# Fitting a minibinder to the phosphatase YwlE

The surface this binder covers is part loop and part helix. The loops present a polar, charged pocket bordered by aromatic side chains, and a neighbouring helix adds a tyrosine surrounded by hydrogen-bonding groups. The target is YwlE, a low molecular weight protein-tyrosine-phosphatase from Tissierellales.

Target sequence: MLKNILFVCTGNTCRSPMADGLFENMIENNKDNYSNISHTSAGIYVFGGERPTDEAIKVMAEEGIDISQYRSKGLTEKMVEDADVVFVMTKNHKNYMRNSYPSASEKIFTLKEYAYGKEDDIIDPFGEGMEVYRKVKEDIKDALEEILQKMRG

Starting minibinder, 94 residues: MSREELIKKVVEAFKEVLKKHGLDNSDEIEVLSKEKAKEYGDDPGTFEEEDNALIVLPMDRLPGGDFWVAVRVPKKLAGKIAPDIIELLAEVLQ

The predicted pose of the binder on its target:
């Protein structure tokens, strides 16, 4: 079973904090099957401890999940090295990560690639309205549910 | 800072990293409008070609950053250049 999971998006204020929070909620609600799993998120392009966007906080609150204390952090080589798997949001993220961390290429996947076996993106909701954020959250949630089922078995 | 000042700082960061890696292609650094940048999607990327790679970085998460910056570099160097640019930008734009 994967024991150290790293979620990556561009700024670590929208998609990857939502993914990390959804994942935490899922494993906490199923501890008998998912114990001792470390997880975190980071951004490729981060300028220092920003909170998630208001929209991200709001749509996660609709799930009963509070990410308001989350602060963005920059991706480091050590994070990539320590991870058993790196989940990115888009094909462009995957291309960037594999070029920047070539020894880790075989553990870098988009969420939808790992979940469904097809290359597809989780779009960036930044600068969009709540409906786009909800769609993105649901896309992430659906992919993570599939990933967790695969991890069991 | 003004948009013009931001562009200047970002381009200088690109130039500094290119020079660090022994490249003299600073005139190939391209500042893209949002309209042109939509061709590359919403996220940063490294787009491989035969001998080179195109590094494309969005600046639209910065105040006044309504642009993207791109540069073509030798493929073997792209994986070192892109993170170096991001690290320098994080340092100089704090």
């Amino acid at each position: 079973m994967l024991k150290n999971i790293l979620f990556v998006c561009t700024g670590n204020t929208c998609r990857s904090p939502m993914a990390d929070g959804l994942f935490e909620n899922m494993i906490e609600n199923n501890k008998d099957n998912y114990s001792n799993i470390s997880h975190t998120s980071a951004g490729i392009y981060v300028f220092g401890g920003e909170r998630p966007t208001d929209e991200a906080i709001k749509v996660m609150a609709e799930e009963g999940i509070d990410i308001s204390q989350y602060r963005s952090k920059g991706l480091t080589e050590k994070m990539v090295e320590d991870a058993d798997v790196v989940f990115v949001m888009t094909k462009n993220h995957k291309n960037y990560m594999r070029n920047s961390y070539p020894s880790a290429s075989e553990k870098i996947f988009t969420l939808k690639e790992y979940a469904y076996g097809k290359e597809d993106d989780i779009i960036d909701p930044f600068g969009e309205g709540m409906e786009v954020y909800r769609k993105v959250k649901e896309d992430i949630k659906d992919a993570l549910e599939e990933i967790l089922q695969k991890m069991r078995g | 800072m003004s948009r013009e000042e931001l562009i200047k700082k970002v381009v200088e960061a690109f130039k500094e990293v290119l020079k660090k890696h022994g490249l003299d292609n600073s005139d190939e650094i391209e500042v893209l409008s949002k309209e042109k940048a939509k061709e590359y999607g919403d996220d940063p990327g490294t787009f491989e070609e035969e001998d080179n790679a195109l590094i494309v970085l969005p600046m639209d998460r910065l105040p006044g950053g309504d642009f993207w910056v791109a540069v073509r570099v030798p493929k073997k160097l792209a994986g070192k250049i892109a993170p170096d640019i991001i690290e320098l930008l994080a340092e100089v734009l704090q």

All structures and outcomes here were computed, so the rankings reflect predictions rather than measured affinities.

In the starting model, the binder's loop residues Asp43 and Arg61 formed salt bridges with target Arg15 and Asp124, respectively. The binder's second strand ran past target Asn92 and Asn99, while its third helix laid a hydrophobic face across target Ile44, Tyr45, Phe47 and Tyr96. A script chose the mutations, and each variant was built on and compared with the best design so far, the current lead.

## Variant 1: Leu93Phe

Leu93Phe left predicted binding essentially unchanged. The leucine, on the binder's third helix, rested against target Phe47, and the phenylalanine did the same. Elsewhere, binder Met59 lost its contact with target Tyr45. Pairing aromatic rings brought no evident net benefit, and the starting design remained the current lead.

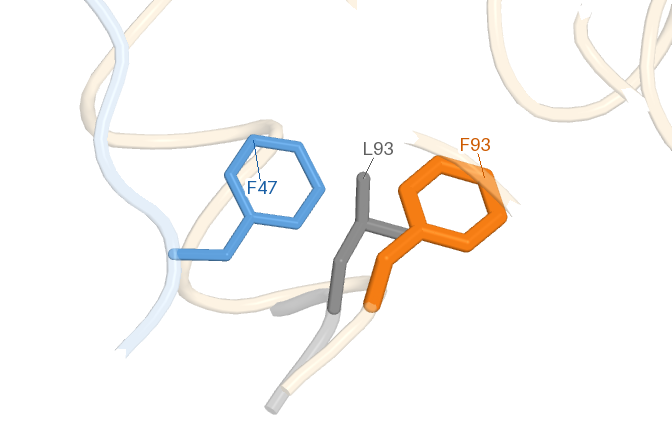
Leu93Phe beside target Phe47, with the old side chain in gray, the new one in orange and the target in blue. Only one of the repeated predictions is pictured each time, with dashes for its possible hydrogen bonds; the text counts only contacts that most of the models share.

## Variant 2: Leu89Gln

With Leu89Gln, the design ranked worse and was set aside. Binder Leu89, about a turn earlier on the same helix, had lain against target Tyr45 and Phe47. The variant could not be placed reliably on the target, so its contacts were unknown, but a polar amide was probably a poor substitute for leucine against those rings.

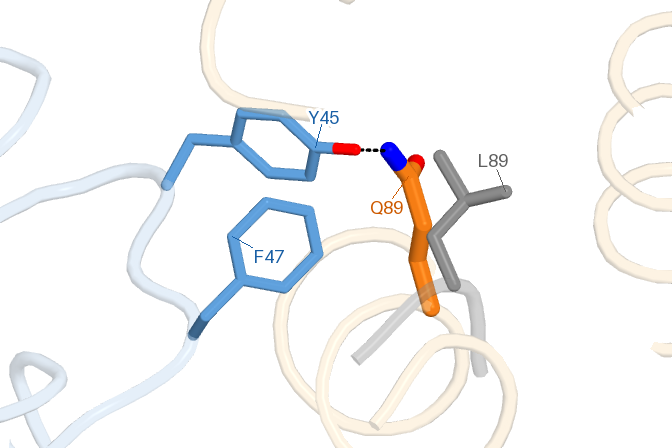
Leu89Gln with target Tyr45 and Phe47.

## Variant 3: Thr46Glu and Arg61Met

Together, Thr46Glu and Arg61Met made predicted binding far weaker. Thr46, on the binder's second strand, had touched target Asn99, while binder Arg61 had paired with target Asp124 and leaned on Thr10 and Phe126. No dependable bound arrangement emerged for the variant. Removing the salt bridge or adding a charge to the strand could each have been responsible, and neither mutation was kept.

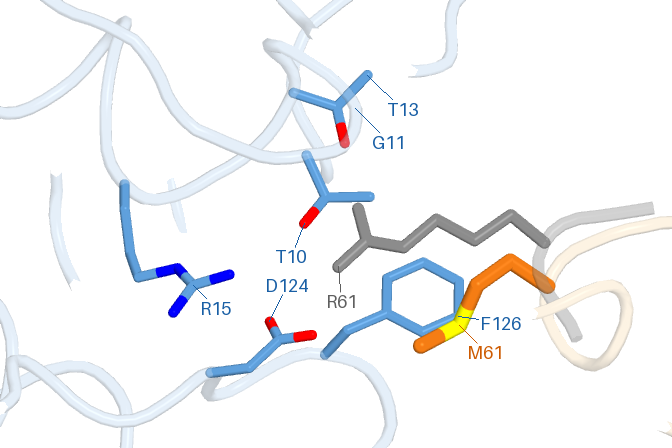
Arg61Met, with the variant superimposed on the earlier design's pose, among target Thr10, Arg15, Asp124 and Phe126.

## Variant 4: Gly79His

The Gly79His variant was expected to be a weaker binder. Gly79, in the binder's third helix, had only grazed target Asn99 and Ser100, and with histidine there the binder's position became uncertain. There may have been too little room for a ring where the helix approached the target. Glycine stayed.

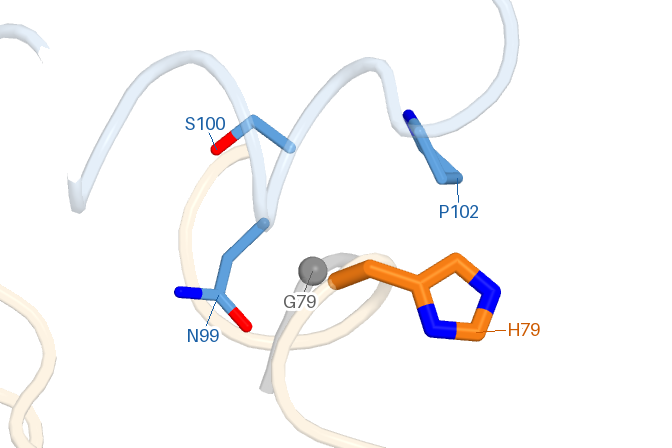
Gly79His near target Asn99, Ser100 and Pro102.

## Variant 5: Gly45His

Gly45His ranked worse than the current lead and was dropped. This glycine, on the binder's second strand, had made only marginal contact with target Asn92, and the variant gave no trustworthy model of the complex. Histidine might have crowded the interface or strained a backbone conformation suited to glycine.

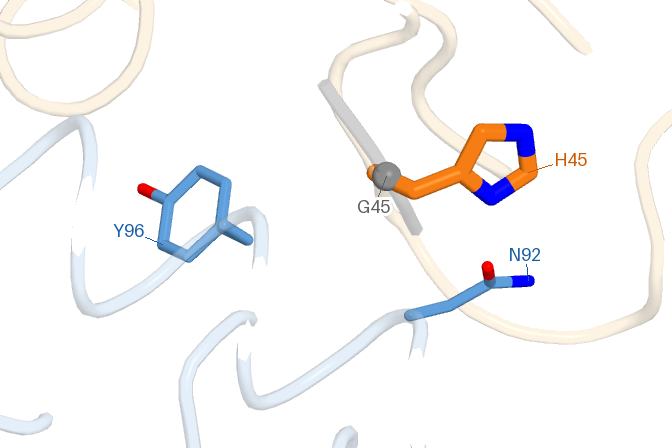
Gly45His alongside target Asn92 and Tyr96.

## Variant 6: Ile86Val

Ile86Val strengthened predicted binding and became the current lead. From the binder's third helix, isoleucine had reached target Ile44, Tyr45 and Tyr96, whereas valine touched only Tyr45. The reduced contact did not explain the gain. Possibly isoleucine's shape fitted awkwardly here, and trimming it let the helix settle while keeping the position hydrophobic.

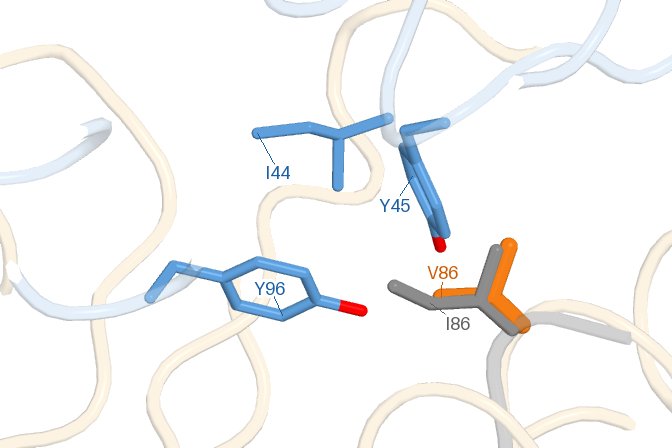
Ile86Val with target Ile44, Tyr45 and Tyr96.

## Variant 7: Thr46Ile

Adding Thr46Ile gave a design that ranked better, and it was carried forward with Val86. The new side chain on the binder's second strand kept threonine's contact with target Asn99 and also reached Tyr96. A larger, nonpolar group plausibly made a better partner for that ring. Binder Asp43 also gained a hydrogen bond to target Thr90, so some of the benefit may have been indirect.

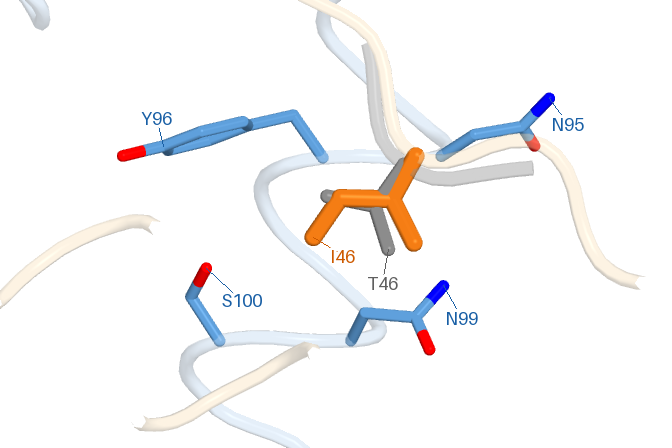
Thr46Ile beside target Asn95, Tyr96, Asn99 and Ser100.

## Variant 8: Lys36Glu and Phe47Met

After Lys36Glu and Phe47Met, predicted binding was weaker, and both were discarded. Position 36, in the binder's second helix, had no persistent target contact with either charge. On the second strand, binder Phe47 had rested on target Asn92, which methionine scarcely reached, and binder Asp43 lost its hydrogen bond to target Thr90. The missing ring could have mattered, but so could the charge reversal.

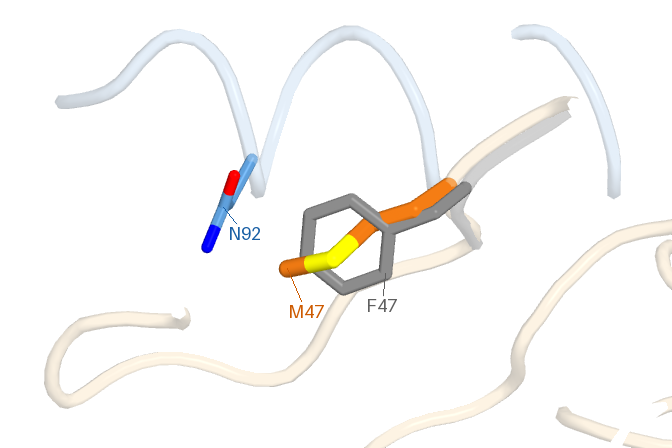
The binder's Phe47Met mutation next to target Asn92.

## Variant 9: Asp42Asn

Asp42Asn ranked about level with the current lead and was not adopted. The aspartate, in a binder loop, had sat near the similarly charged target Asp124, and asparagine merely brushed that residue. Since neutralizing the charge made little difference, any repulsion was probably minor.

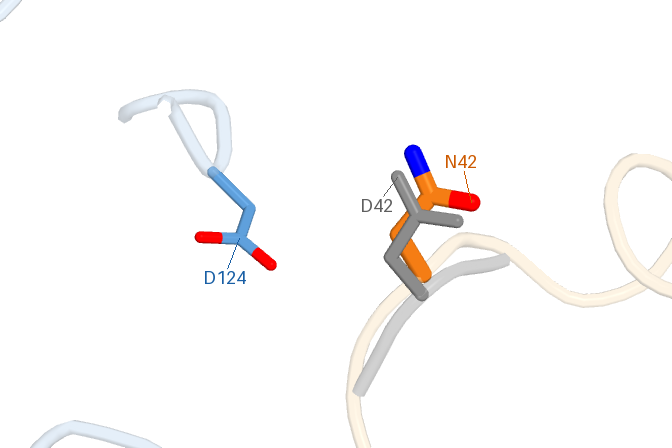
Asp42Asn near target Asp124.

## Variant 10: Asp60His and Leu93Phe

Asp60His combined with Leu93Phe was expected to be a stronger binder, and both mutations entered the current lead. Binder Asp60 had hardly touched target Phe126 from its loop, but histidine lay against that ring and hydrogen-bonded to target Asp124. Binder position 93 only skimmed target Phe47 before and after. Binder Arg61 gained a hydrogen bond to target Thr13, and binder Pro83 shifted from target Ser100 to Tyr96.

Histidine, being both aromatic and polar, seemed well matched to a ring beside a carboxylate. It was the likelier contributor because Leu93Phe alone had been neutral, although that test used an earlier background.

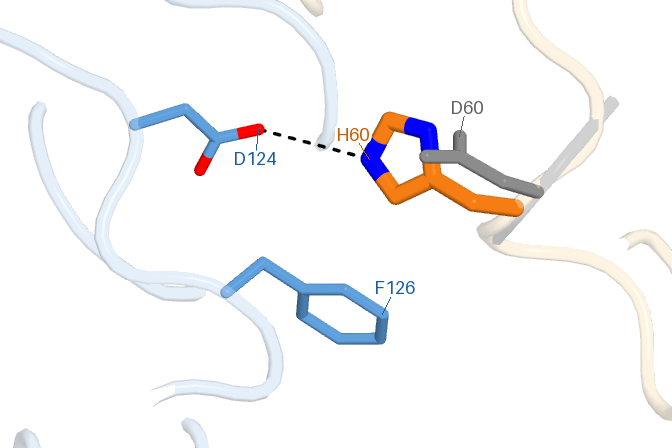
Asp60His with target Asp124 and Phe126.

## Variant 11: Asp43Asn

Asp43Asn ranked far worse and was rejected. From its loop, binder Asp43 had hydrogen-bonded to target Thr10, Thr90 and His93 and formed a salt bridge with Arg15. Asparagine kept the bonds to Thr10 and His93, but lost Thr90 and offered Arg15 a hydrogen bond without a countercharge. Binder Pro44 gained contact with target Ile44, while binder Pro83 left target Tyr96.

Aspartate and asparagine are nearly the same size, so the result suggested that this pocket favored a negative charge, even with target Asp124 nearby.

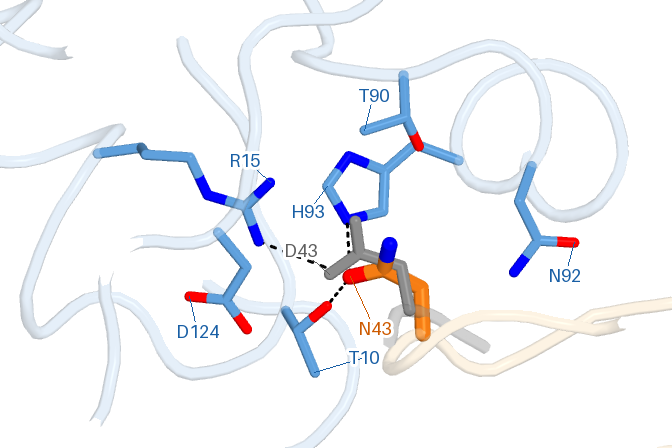
Asp43Asn among target Thr10, Arg15, Thr90, Asn92, His93 and Asp124.

## Variant 12: Asp42Met and Pro58Met

Asp42Met with Pro58Met led to much weaker predicted binding, so the current lead stood. Binder position 42 remained at the fringe of target Asp124. On the binder's third strand, Pro58 had made a backbone hydrogen bond to target Tyr45, whereas methionine lay against target Thr10. The links from binder Asp43 to target Thr90 and from binder Pro83 to target Tyr96 also disappeared. Losing proline's rigidity may have disturbed the local backbone, though the two mutations could not be separated.

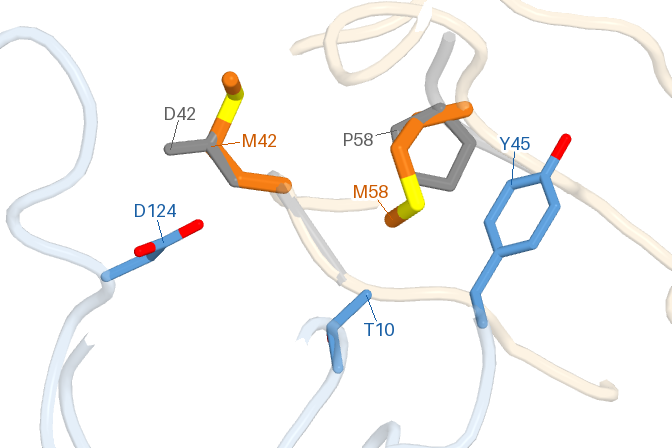
Pro58Met and Asp42Met with target Thr10, Tyr45 and Asp124.

## Variant 13: Asp43Glu and Phe47Leu

The variant carrying Asp43Glu and Phe47Leu was expected to be a far weaker binder and went no further. Glutamate preserved the salt bridge to target Arg15 and the hydrogen bond to Thr90, but lost the bonds to Thr10, Asn92 and His93. Target Asn92 also lost its packing against binder position 47 and its backbone hydrogen bond with binder Tyr40, and binder Pro83 parted from target Tyr96.

New contacts from binder Pro44 and Pro58 around target Tyr45 did not compensate. The longer acid may have displaced the loop, but the loss of the binder's phenylalanine could also have contributed.

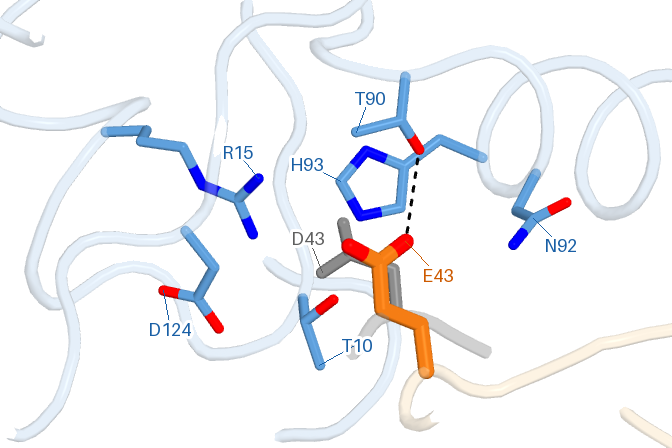
Asp43Glu surrounded by target Thr10, Arg15, Thr90, Asn92, His93 and Asp124.

## Variant 14: Val86Leu

Val86Leu ranked better and took over as the current lead. Leucine retained valine's contact with target Tyr45 and extended to Tyr96. Binder Pro44 now met target Ile44, and binder Gly79 made a backbone hydrogen bond to target Ser100. In exchange, binder Phe47 came away from target Asn92, and binder Pro58 and Arg61 lost their hydrogen bonds to target Tyr45 and Thr13, respectively.

Valine had beaten isoleucine in an earlier background, so size alone was an unlikely explanation. Leucine branches farther from the backbone and generally suits helices, which may have let it reach both tyrosines more comfortably.

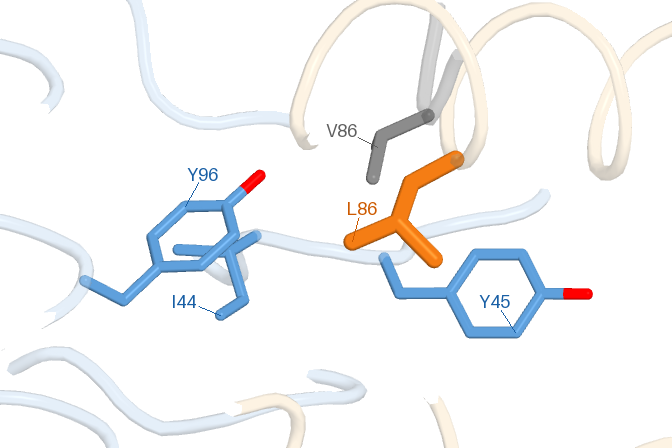
Val86Leu beside target Ile44, Tyr45 and Tyr96.

## Variant 15: Asp42Tyr and Ile46Ser

With Asp42Tyr and Ile46Ser, predicted binding was much weaker, and neither was retained. Binder Asp42 had made little contact with target Asp124, while binder Ile46 had rested on target Tyr96 and Asn99. The variant's placement was too uncertain to assign contacts. Serine probably gave up hydrophobic packing, and tyrosine may have crowded the loop, but their shares were unknown.

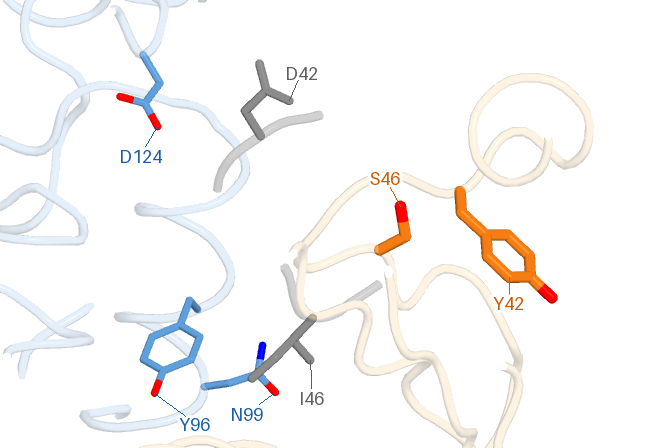
Ile46Ser and Asp42Tyr, with the variant overlaid on the earlier design's pose, near target Tyr96, Asn99 and Asp124.

## The final design

The best design overall was variant 14, which ranked far better than the start and had a confidently predicted interface. Its net mutations were Thr46Ile, Asp60His, Ile86Leu and Leu93Phe.

Final sequence: MSREELIKKVVEAFKEVLKKHGLDNSDEIEVLSKEKAKEYGDDPGIFEEEDNALIVLPMHRLPGGDFWVAVRVPKKLAGKIAPDILELLAEVFQ

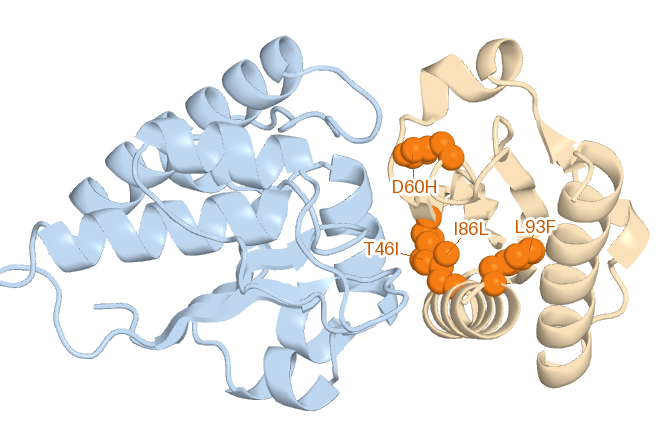
The whole final complex, with the target in pale blue, the binder in pale orange and the side chains that differ from the start as orange spheres.

## What this target wants from a binder

In the polar pocket, the predictions favored aspartate at binder position 43, pairing with target Arg15 and hydrogen-bonding to Thr10 and His93. Beside it, the best design used binder His60 and Arg61 to engage both the carboxylate of target Asp124 and the ring of Phe126.

Over target Tyr45 and Tyr96, they favored aliphatic side chains: isoleucine at binder position 46 and leucine at 86 and 89. Binder Leu62 and Ala90 covered target Phe47. Leucine and phenylalanine ranked alike at binder position 93, as did aspartate and asparagine at 42.

The predictions argued against neutralizing binder Asp43, putting a polar amide at 89, or replacing Gly45 or Gly79 with something as bulky as histidine. They also favored keeping the binder's Phe47, Pro58 and Arg61 and avoiding glutamate at 43, glutamate or serine at 46, and large residues at 42, although that evidence came only from paired mutations.